# Nanobody variants against a HEPN domain-containing protein

The surface that this nanobody covers on its target, a HEPN domain-containing protein, is mostly helical, with aliphatic and aromatic side chains lying among polar and charged ones. All structures and outcomes described here are computed, not measured.

Target sequence: MKLEPREIIDTCSQHYFNWKQEALASKDPEKAKKYMEKAFFWLELQNNLLMLWTIEKTMGHDPLVKEKIELAQININKKIIDYASNILEDISKEQVNGIE

Starting nanobody (VHH): QVQLVESGGGVVQPGRSLRLSCAASGFTFYDALMGWYRQAPGKQRELVASIMSFFGLINYADSVKGRFTISRDNSKNTMYLQMNSLKPEDTAVYYCATARFKGYSRIGKAHWGQGTQVTVSS

The predicted pose of the binder on its target:
Amino acid sequence: MKLEPREIIDTCSQHYFNWKQEALASKDPEKAKKYMEKAFFWLELQNNLLMLWTIEKTMGHDPLVKEKIELAQININKKIIDYASNILEDISKEQVNGIE
Amino acid sequence: QVQLVESGGGVVQPGRSLRLSCAASGFTFYDALMGWYRQAPGKQRELVASIMSFFGLINYADSVKGRFTISRDNSKNTMYLQMNSLKPEDTAVYYCATARFKGYSRIGKAHWGQGTQVTVSS
């Protein structure tokens, strides 16, 4: 894993907060729910990455632990890709009434 | 103001290569989610390749895996799409788009380029 705890916290917390604020500002319950789901993605991602960093730092010399770290990173990467794909699909479905 | 400019399209024979560029201004790539899309005549726009700059993760549509490569040059604020082994089915207008983390956390509009035509025919 290439990210340090400071980078993980700064990025994930910023995204969590921003999605939470969008949910709180939304008057449409279905949109608010979707925004909170995105906020929770970042909260869970932060927790998973910090846990993985801790395990790697404290036990990463053990070959069995190394294998588990690699599998966990693959699963985390899949979740990130799925999140990004959903965002990019939503973008492709937007009606664009002109270019900004 | 965010601007995206695609270039590098053209008319080529099947099996040849093209390299598309998407030059960006008005934002930094570091925390951007960017993608290449294409739209063939009479079809809906589809995602071809994406890059998540912060995580260094890349994803491709199955139809282009192994033939197309997305990359970026942060110093030039430019994203690239190397298209190898082109097929007639790849004929489309290609667009780049971005959803900045701040942008889409505010449910802001996506930013799109003007598109560049790629035509693969004999």
């Amino acid at each position: 894993m290439k990210l340090e705890p400071r980078e993980i916290i700064d990025t994930c917390s910023q995204h969590y907060f921003n999605w939470k604020q969008e949910a709180l500002a939304s008057k449409d319950p279905e949109k608010a729910k979707k925004y909170m789901e995105k906020a929770f993605f970042w909260l869970e991602l932060q927790n998973n990455l910090l846990m993985l960093w801790t395990i790697e730092k404290t036990m990463g010399h053990d070959p069995l632990v190394k294998e588990k770290i690699e599998l966990a990173q693959i699963n985390i990467n899949k979740k990130i890709i799925d999140y990004a794909s959903n965002i990019l699909e939503d973008i492709s479905k937007e009606q664009v009434n002109g270019i900004e | 103001q965010v601007q995206l400019v695609e270039s590098g399209g053209g008319v080529v024979q099947p099996g040849r290569s093209l390299r598309l560029s998407c030059a960006a201004s008005g934002f930094t790539f570091y925390d951007a989610l960017m993608g290449w899309y294409r739209q063939a005549p009479g079809k809906q726009r589809e995602l071809v390749a994406s890059i998540m700059s912060f995580f260094g993760l890349i994803n491709y549509a199955d139809s282009v895996k192994g033939r197309f490569t997305i990359s970026r040059d942060n110093s030039k604020n430019t994203m690239y799409l190397q298209m190898n082994s082109l097929k007639p089915e790849d004929t489309a207008v290609y667009y780049c788009a971005t959803a900045r983390f701040k942008g889409y956390s505010r449910i802001g509009k996506a930013h799109w380029g003007q598109g560049t035509q790629v035509t693969v025919s004999s």

Numbering runs sequentially along each chain and follows no antibody scheme. Each mutant alters the running best binder, initially the starting nanobody, and is compared with it.

## p.Phe54Ser and p.Arg106Asn

In the binder's CDR2, Phe54 rests against target Leu3, Glu7 and Thr11, while Arg106 in CDR3 only grazes target Glu22. The mutant comes out far behind in the prediction and cannot be placed reliably on the target. Losing the ring's nonpolar surface is a plausible cause, although the two changes are not separated.

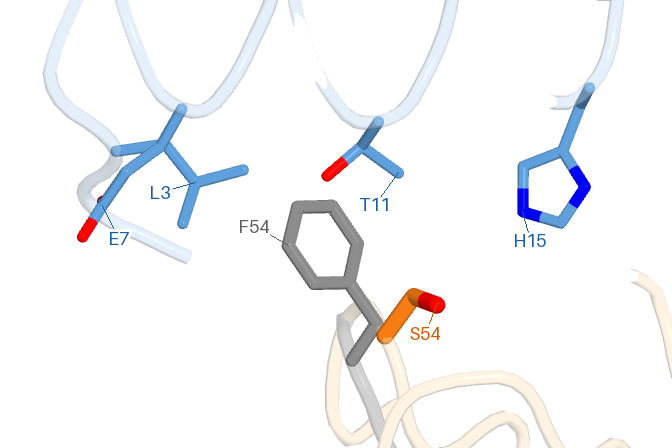
The p.Phe54Ser site, with the old side chain gray, the new one orange and target Leu3, Glu7, Thr11 and His15 blue. The close-ups each come from a single predicted structure, whose polar contacts are dashed; some don't hold up in repeat predictions, and the text doesn't count them.

## p.Phe54Arg and p.Lys109Ser

Arginine replaces the same ring, and serine replaces CDR3 Lys109, which forms a salt bridge with target Glu100. The prediction puts this pair behind. No dependable binding arrangement emerges; a charge beside target Leu3, the missing salt bridge or both could be responsible.

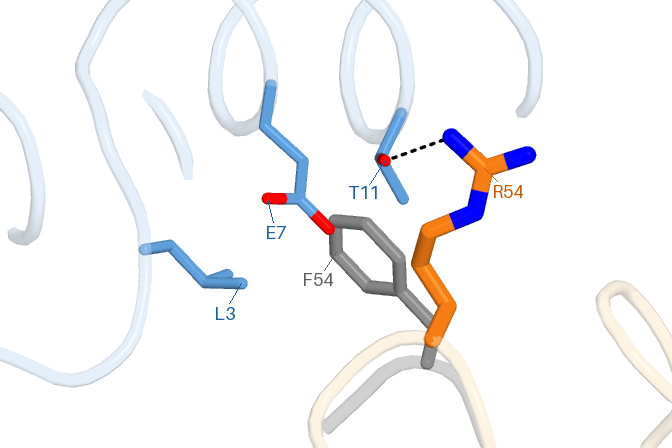
The p.Phe54Arg change beside target Leu3, Glu7 and Thr11.

## p.Ile58Thr and p.Ile107Gly

Both isoleucines are peripheral: Ile58 in CDR2 brushes target Ile81, and Ile107 in CDR3 brushes target Trp19 and Tyr35. This mutant comes out ahead in the prediction and becomes the running best. The new residues make little contact themselves, but binder Met52, Phe55 and Phe101 gain packing against target Ile81, Met1 and Ala84, respectively. Shedding underused hydrophobic bulk may let the loops settle.

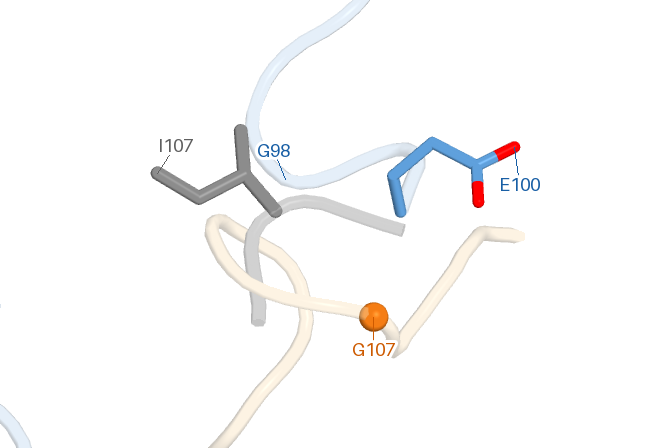
The p.Ile107Gly change near target Gly98 and Glu100, with the old binder overlaid on the new pose.

## p.Lys102Ser and p.Ser105His

Within CDR3, Lys102 lies against target His15, and Ser105 skims target Glu22 and Glu100. The predicted result is about level, so neither change is kept. Ser102 retains the His15 contact and hydrogen-bonds through its backbone to target Trp19, while His105 hardly reaches Glu22. The lysine's charge appears dispensable.

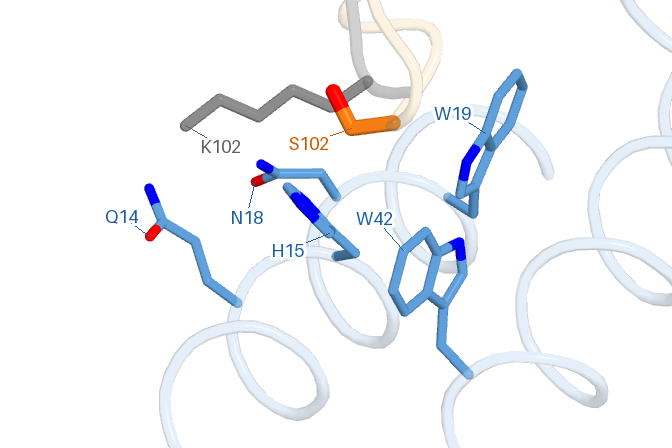
The p.Lys102Ser change with target His15, Asn18 and Trp19.

## p.Lys102Phe and p.Ser105Ile

The same binder positions, one on target His15 and one near target Glu22, now receive hydrophobic side chains. Neither design leads in the prediction, and the running best stands. The binder shifts, bringing Phe102 against target Thr11, His15 and Trp42, and Ile105 against target Trp19. The added packing brings no evident net benefit.

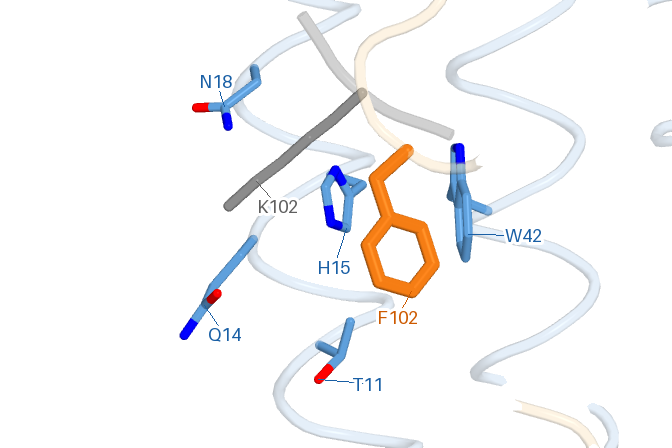
The p.Lys102Phe change among target Thr11, His15 and Trp42.

## p.Arg106Asn and p.Gly107Asn

Binder Arg106 makes glancing contact with target Glu22 and Ala25, as Gly107 does with target Glu100. The mutant roughly ties in the prediction and is set aside. Neither asparagine finds a lasting partner, suggesting that little is lost or gained at this edge.

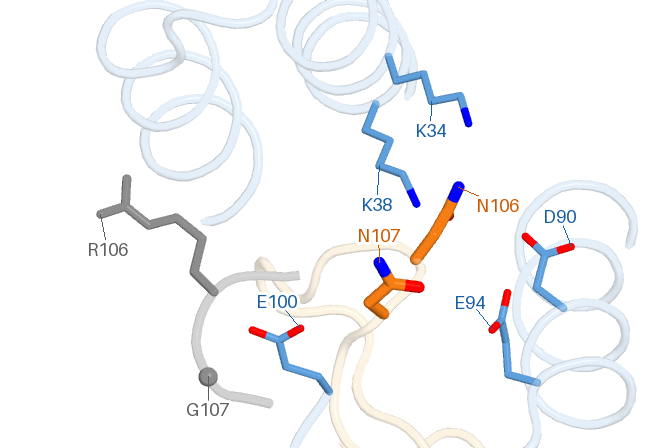
The p.Arg106Asn and p.Gly107Asn changes with target Lys38, Glu94 and Glu100, the old binder overlaid on the new pose.

## p.Thr58Tyr and p.Lys102Gly

Binder Thr58, at the fringe of target Ile81, gains a ring, while Lys102 loses the side chain that meets target His15. The prediction is essentially unchanged, as is the running best. Tyr58 remains marginal and Gly102 only brushes the target, so neither side chain seems to be an anchor.

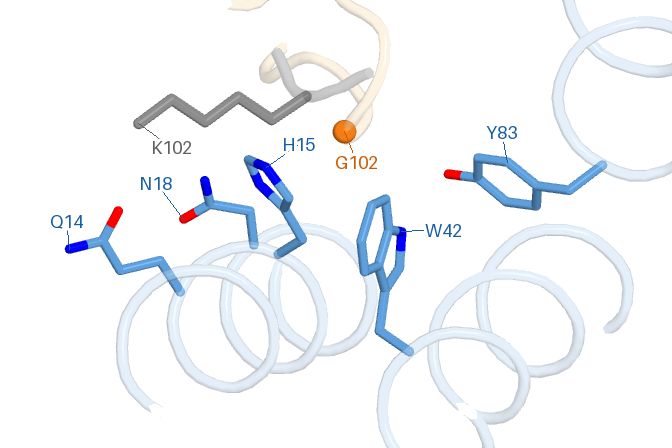
The p.Lys102Gly change near target His15, Asn18 and Tyr83.

## p.Tyr104Leu and p.Gly107Asn

In CDR3, Tyr104 leans on target Trp19 and hydrogen-bonds to target Lys38; Gly107 scarcely meets target Glu100. This pair comes out about even in the prediction and is not retained. Leu104 settles against target Ile87, and Asn107 grazes target Tyr35. The new nonpolar contact may offset those the tyrosine made.

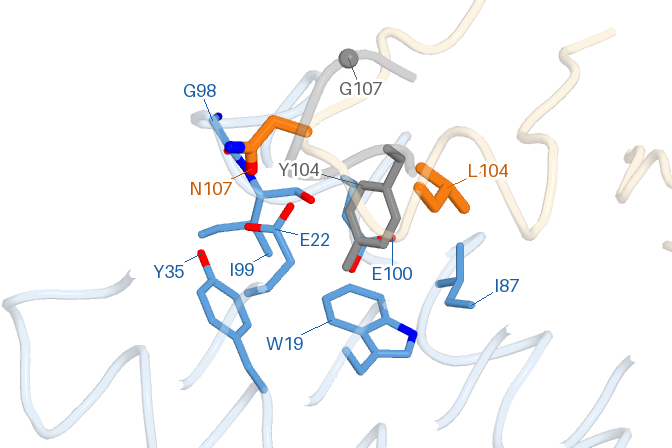
The p.Tyr104Leu and p.Gly107Asn changes with target Trp19, Tyr35 and Ile87.

## p.Lys102Asp and p.Tyr104Leu

The binder's charge next to target His15 is reversed, and Tyr104, the partner of target Trp19 and Lys38, again becomes leucine. The prediction shows little difference, leaving the running best in place. Asp102 contacts target His15 and hydrogen-bonds to target Asn18, whereas Leu104 has no steady partner. Gains and losses may cancel.

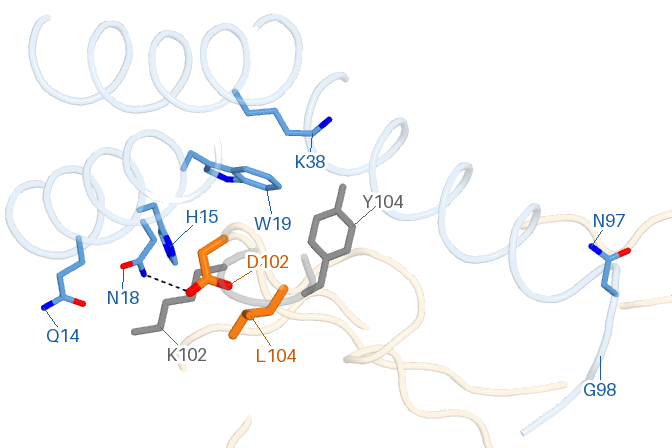
The p.Lys102Asp and p.Tyr104Leu changes with target His15, Asn18, Trp19 and Lys38.

## p.Lys102Ser and p.Gly108Pro

Serine again replaces the lysine on target His15, and proline replaces CDR3 Gly108, which lightly touches target Gly98, Ile99 and Glu100. The prediction places the mutant ahead, and both changes are carried forward. Ser102 hydrogen-bonds to target Asn18, and binder Ala99 gains contact with target Ile91. Pro108 has no persistent contact but may help by restricting the loop's shape, an inference consistent with the earlier tie for a Ser102 mutant lacking it.

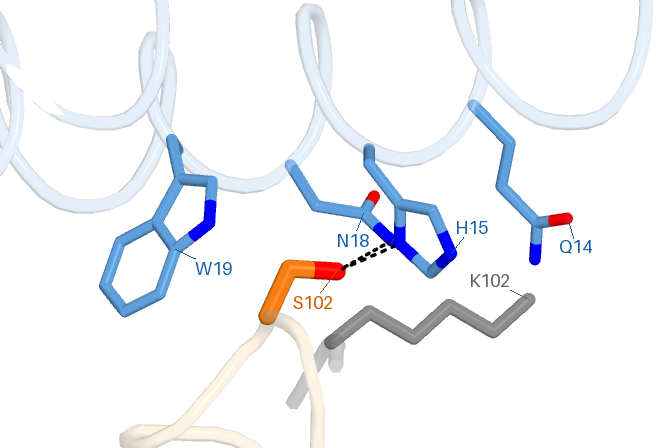
The p.Lys102Ser change beside target Gln14, His15, Asn18 and Trp19.

## p.Leu57Phe and p.Ser102Asp

Leu57 in CDR2 sits against target Asn77 and Ile80, while binder Ser102 engages target His15 and Asn18. The mutant falls far behind in the prediction, with no trustworthy placement on the target. Because Asp102 is tolerated in an earlier background, suspicion falls on Phe57, whose ring may be too bulky here.

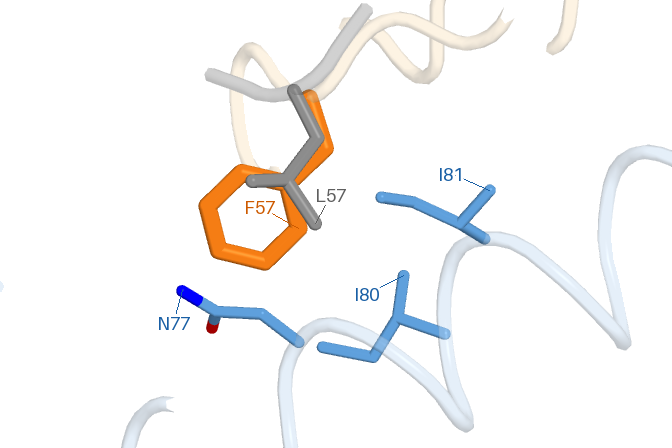
The p.Leu57Phe change facing target Asn77, Ile80 and Ile81.

## p.Leu57Ile and p.Ser102Arg

The leucine on target Asn77 and Ile80 becomes its isomer, and arginine replaces the serine bonded to target Asn18. In the prediction, this pair comes out far behind. Ile57 keeps the leucine's partners and adds target Ile81, but Arg102 holds no steady contact. The binder shifts, and its Tyr37 and Ala99 lose target Ile91. Either the altered branching or the arginine could disturb its seating.

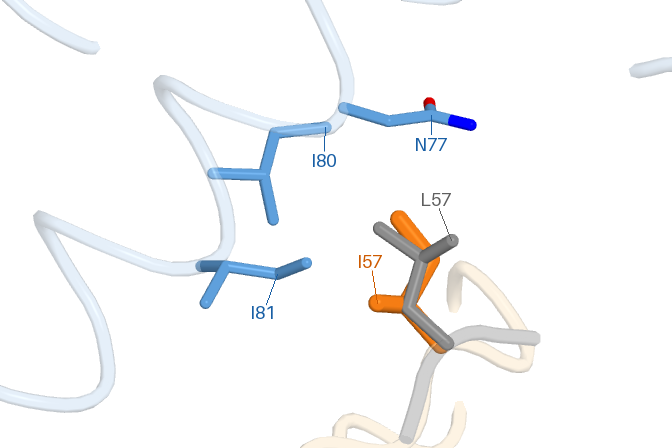
The p.Leu57Ile change facing target Asn77, Ile80 and Ile81.

## p.Ser102Ile and p.Lys109Met

Binder Ser102 hydrogen-bonds to target Asn18, and Lys109 now pairs with target Glu94. Making both nonpolar leaves the mutant behind in the prediction. Ile102 touches target His15 and Met109 touches target Trp19, but neither side chain can replace the polar interactions, which may explain the setback.

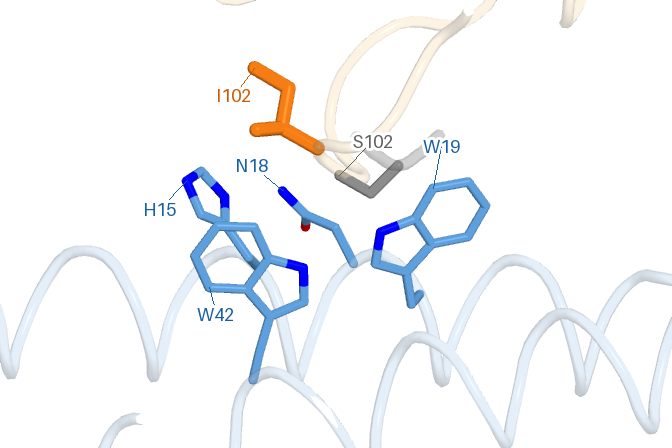
The p.Ser102Ile change among target His15, Asn18, Trp19 and Trp42.

## p.Ser50Asn and p.Phe55His

In CDR2, Ser50 just reaches target Leu88, while Phe55 nestles among target Met1, Trp42, Leu45 and Ile80. The mutant lands far behind in the prediction, and its position on the target is uncertain. Polar histidine probably suits this hydrophobic cluster poorly, though Asn50 may contribute.

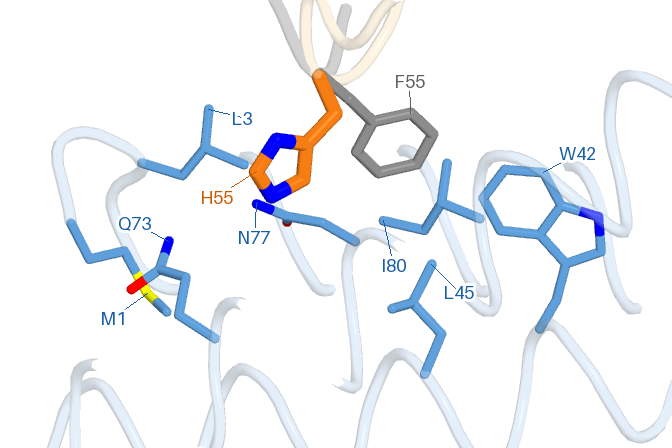
The p.Phe55His change with target Met1, Trp42, Leu45 and Ile80.

## p.Phe54Tyr and p.Leu57Ile

Binder Phe54, on target Leu3 and Thr11, gains a hydroxyl, and Leu57, on target Asn77 and Ile80, again becomes isoleucine. The prediction ranks this mutant far behind. Tyr54 adds a hydrogen bond to Thr11 and Ile57 reaches target Ile81, but binder Tyr37 loses target Ile91 and Ser102 loses target His15. Both Ile57 mutants fare badly, suggesting that branching next to the backbone is unfavorable, although neither isolates it.

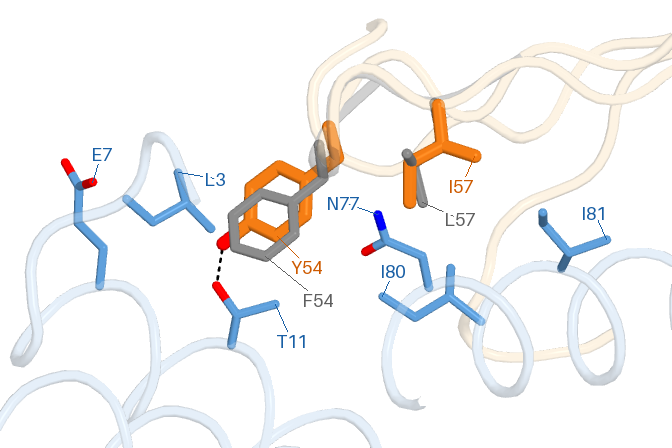
The p.Phe54Tyr and p.Leu57Ile changes with target Leu3, Thr11, Asn77 and Ile80.

## p.Leu33Phe and p.Ser50Val

Leu33 in CDR1 fits against target Ala84, Ile87 and Leu88, the last of which binder Ser50 also grazes. Enlarging both puts the mutant far behind in the prediction. Val50 meets Leu88, but Phe33 lies against target Trp42, Tyr83 and Ala84 in a shifted complex, and binder Phe101 leaves Trp42 and Tyr83. The larger ring may not fit where leucine does.

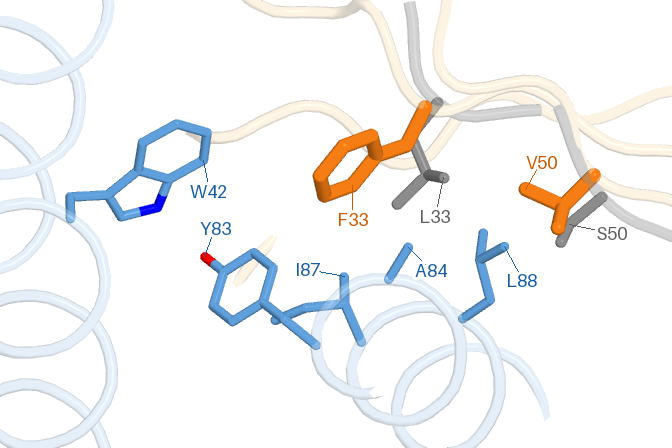
The p.Leu33Phe and p.Ser50Val changes with target Trp42, Tyr83, Ala84 and Leu88.

## p.Ser102Arg and p.Ser105Gly

Binder Ser102 contacts target His15 and Asn18, while Ser105 hydrogen-bonds to target Glu22 through both side chain and backbone. The mutant comes out ahead in the prediction and becomes the running best. Arg102 has no stable partner, and Gly105 keeps the backbone bond. As the binder shifts, its Leu47, Phe54 and Phe101 gain target Glu89, Glu7 and Asn18, respectively. Glycine may help the loop turn around Glu22, though its effect is not isolated. Binder Tyr37 loses target Ile91 and Phe101 loses target Trp42 and Tyr83 here too, so those losses alone cannot explain the earlier setbacks.

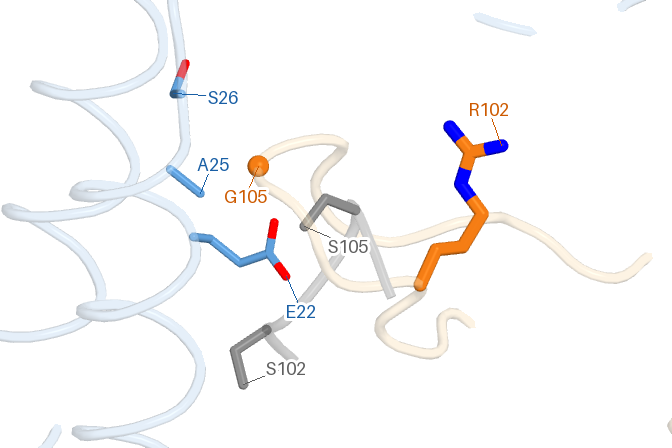
The p.Ser102Arg and p.Ser105Gly changes with target Glu22, Ala25 and Ser26, the old binder overlaid on the new pose.

## The combined changes

The overall best design carries p.Ile58Thr, p.Lys102Arg, p.Ser105Gly, p.Ile107Gly and p.Gly108Pro. It comes out far ahead of the start in the prediction, and its interface is modelled with moderate confidence.

Final nanobody: QVQLVESGGGVVQPGRSLRLSCAASGFTFYDALMGWYRQAPGKQRELVASIMSFFGLTNYADSVKGRFTISRDNSKNTMYLQMNSLKPEDTAVYYCATARFRGYGRGPKAHWGQGTQVTVSS

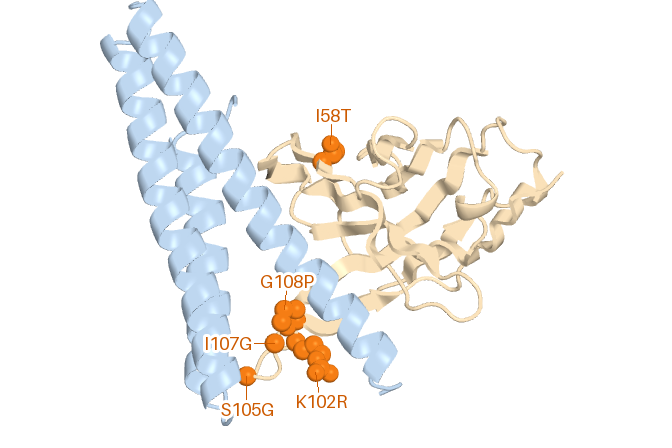
The whole final complex, with the target pale blue, the binder pale orange and side chains that differ from the start as orange spheres.

## What this target wants from a binder

The predictions favor a closely fitted hydrophobic face along the target helix from Asn77 to Ser92. Binder Leu33, Met52 and Leu57 cover it together with framework Tyr37, Leu47 and Trp112. Alongside, they favor nonpolar rings at binder positions 54 and 55, the first on target Leu3, Glu7 and Thr11, the second among target Leu3, Trp42, Leu45 and Ile80.

In CDR3, backbone shape appears to matter more than added side-chain contact. The favored loop offers backbone hydrogen bonds from Gly103, Gly105, Arg106 and Gly107 to target Glu22, and lays Phe101 and Pro108 against target Trp19. Binder positions 58 and 102 accept varied side chains, while Lys109 seems worth keeping, since both mutants that replace it fall behind.

Because all changes come in pairs, individual liabilities remain inferences. Within that limit, the predictions favor leucine over a ring at binder positions 33 and 57, leucine over isoleucine at 57, and keeping polar or charged groups out of positions 54 and 55.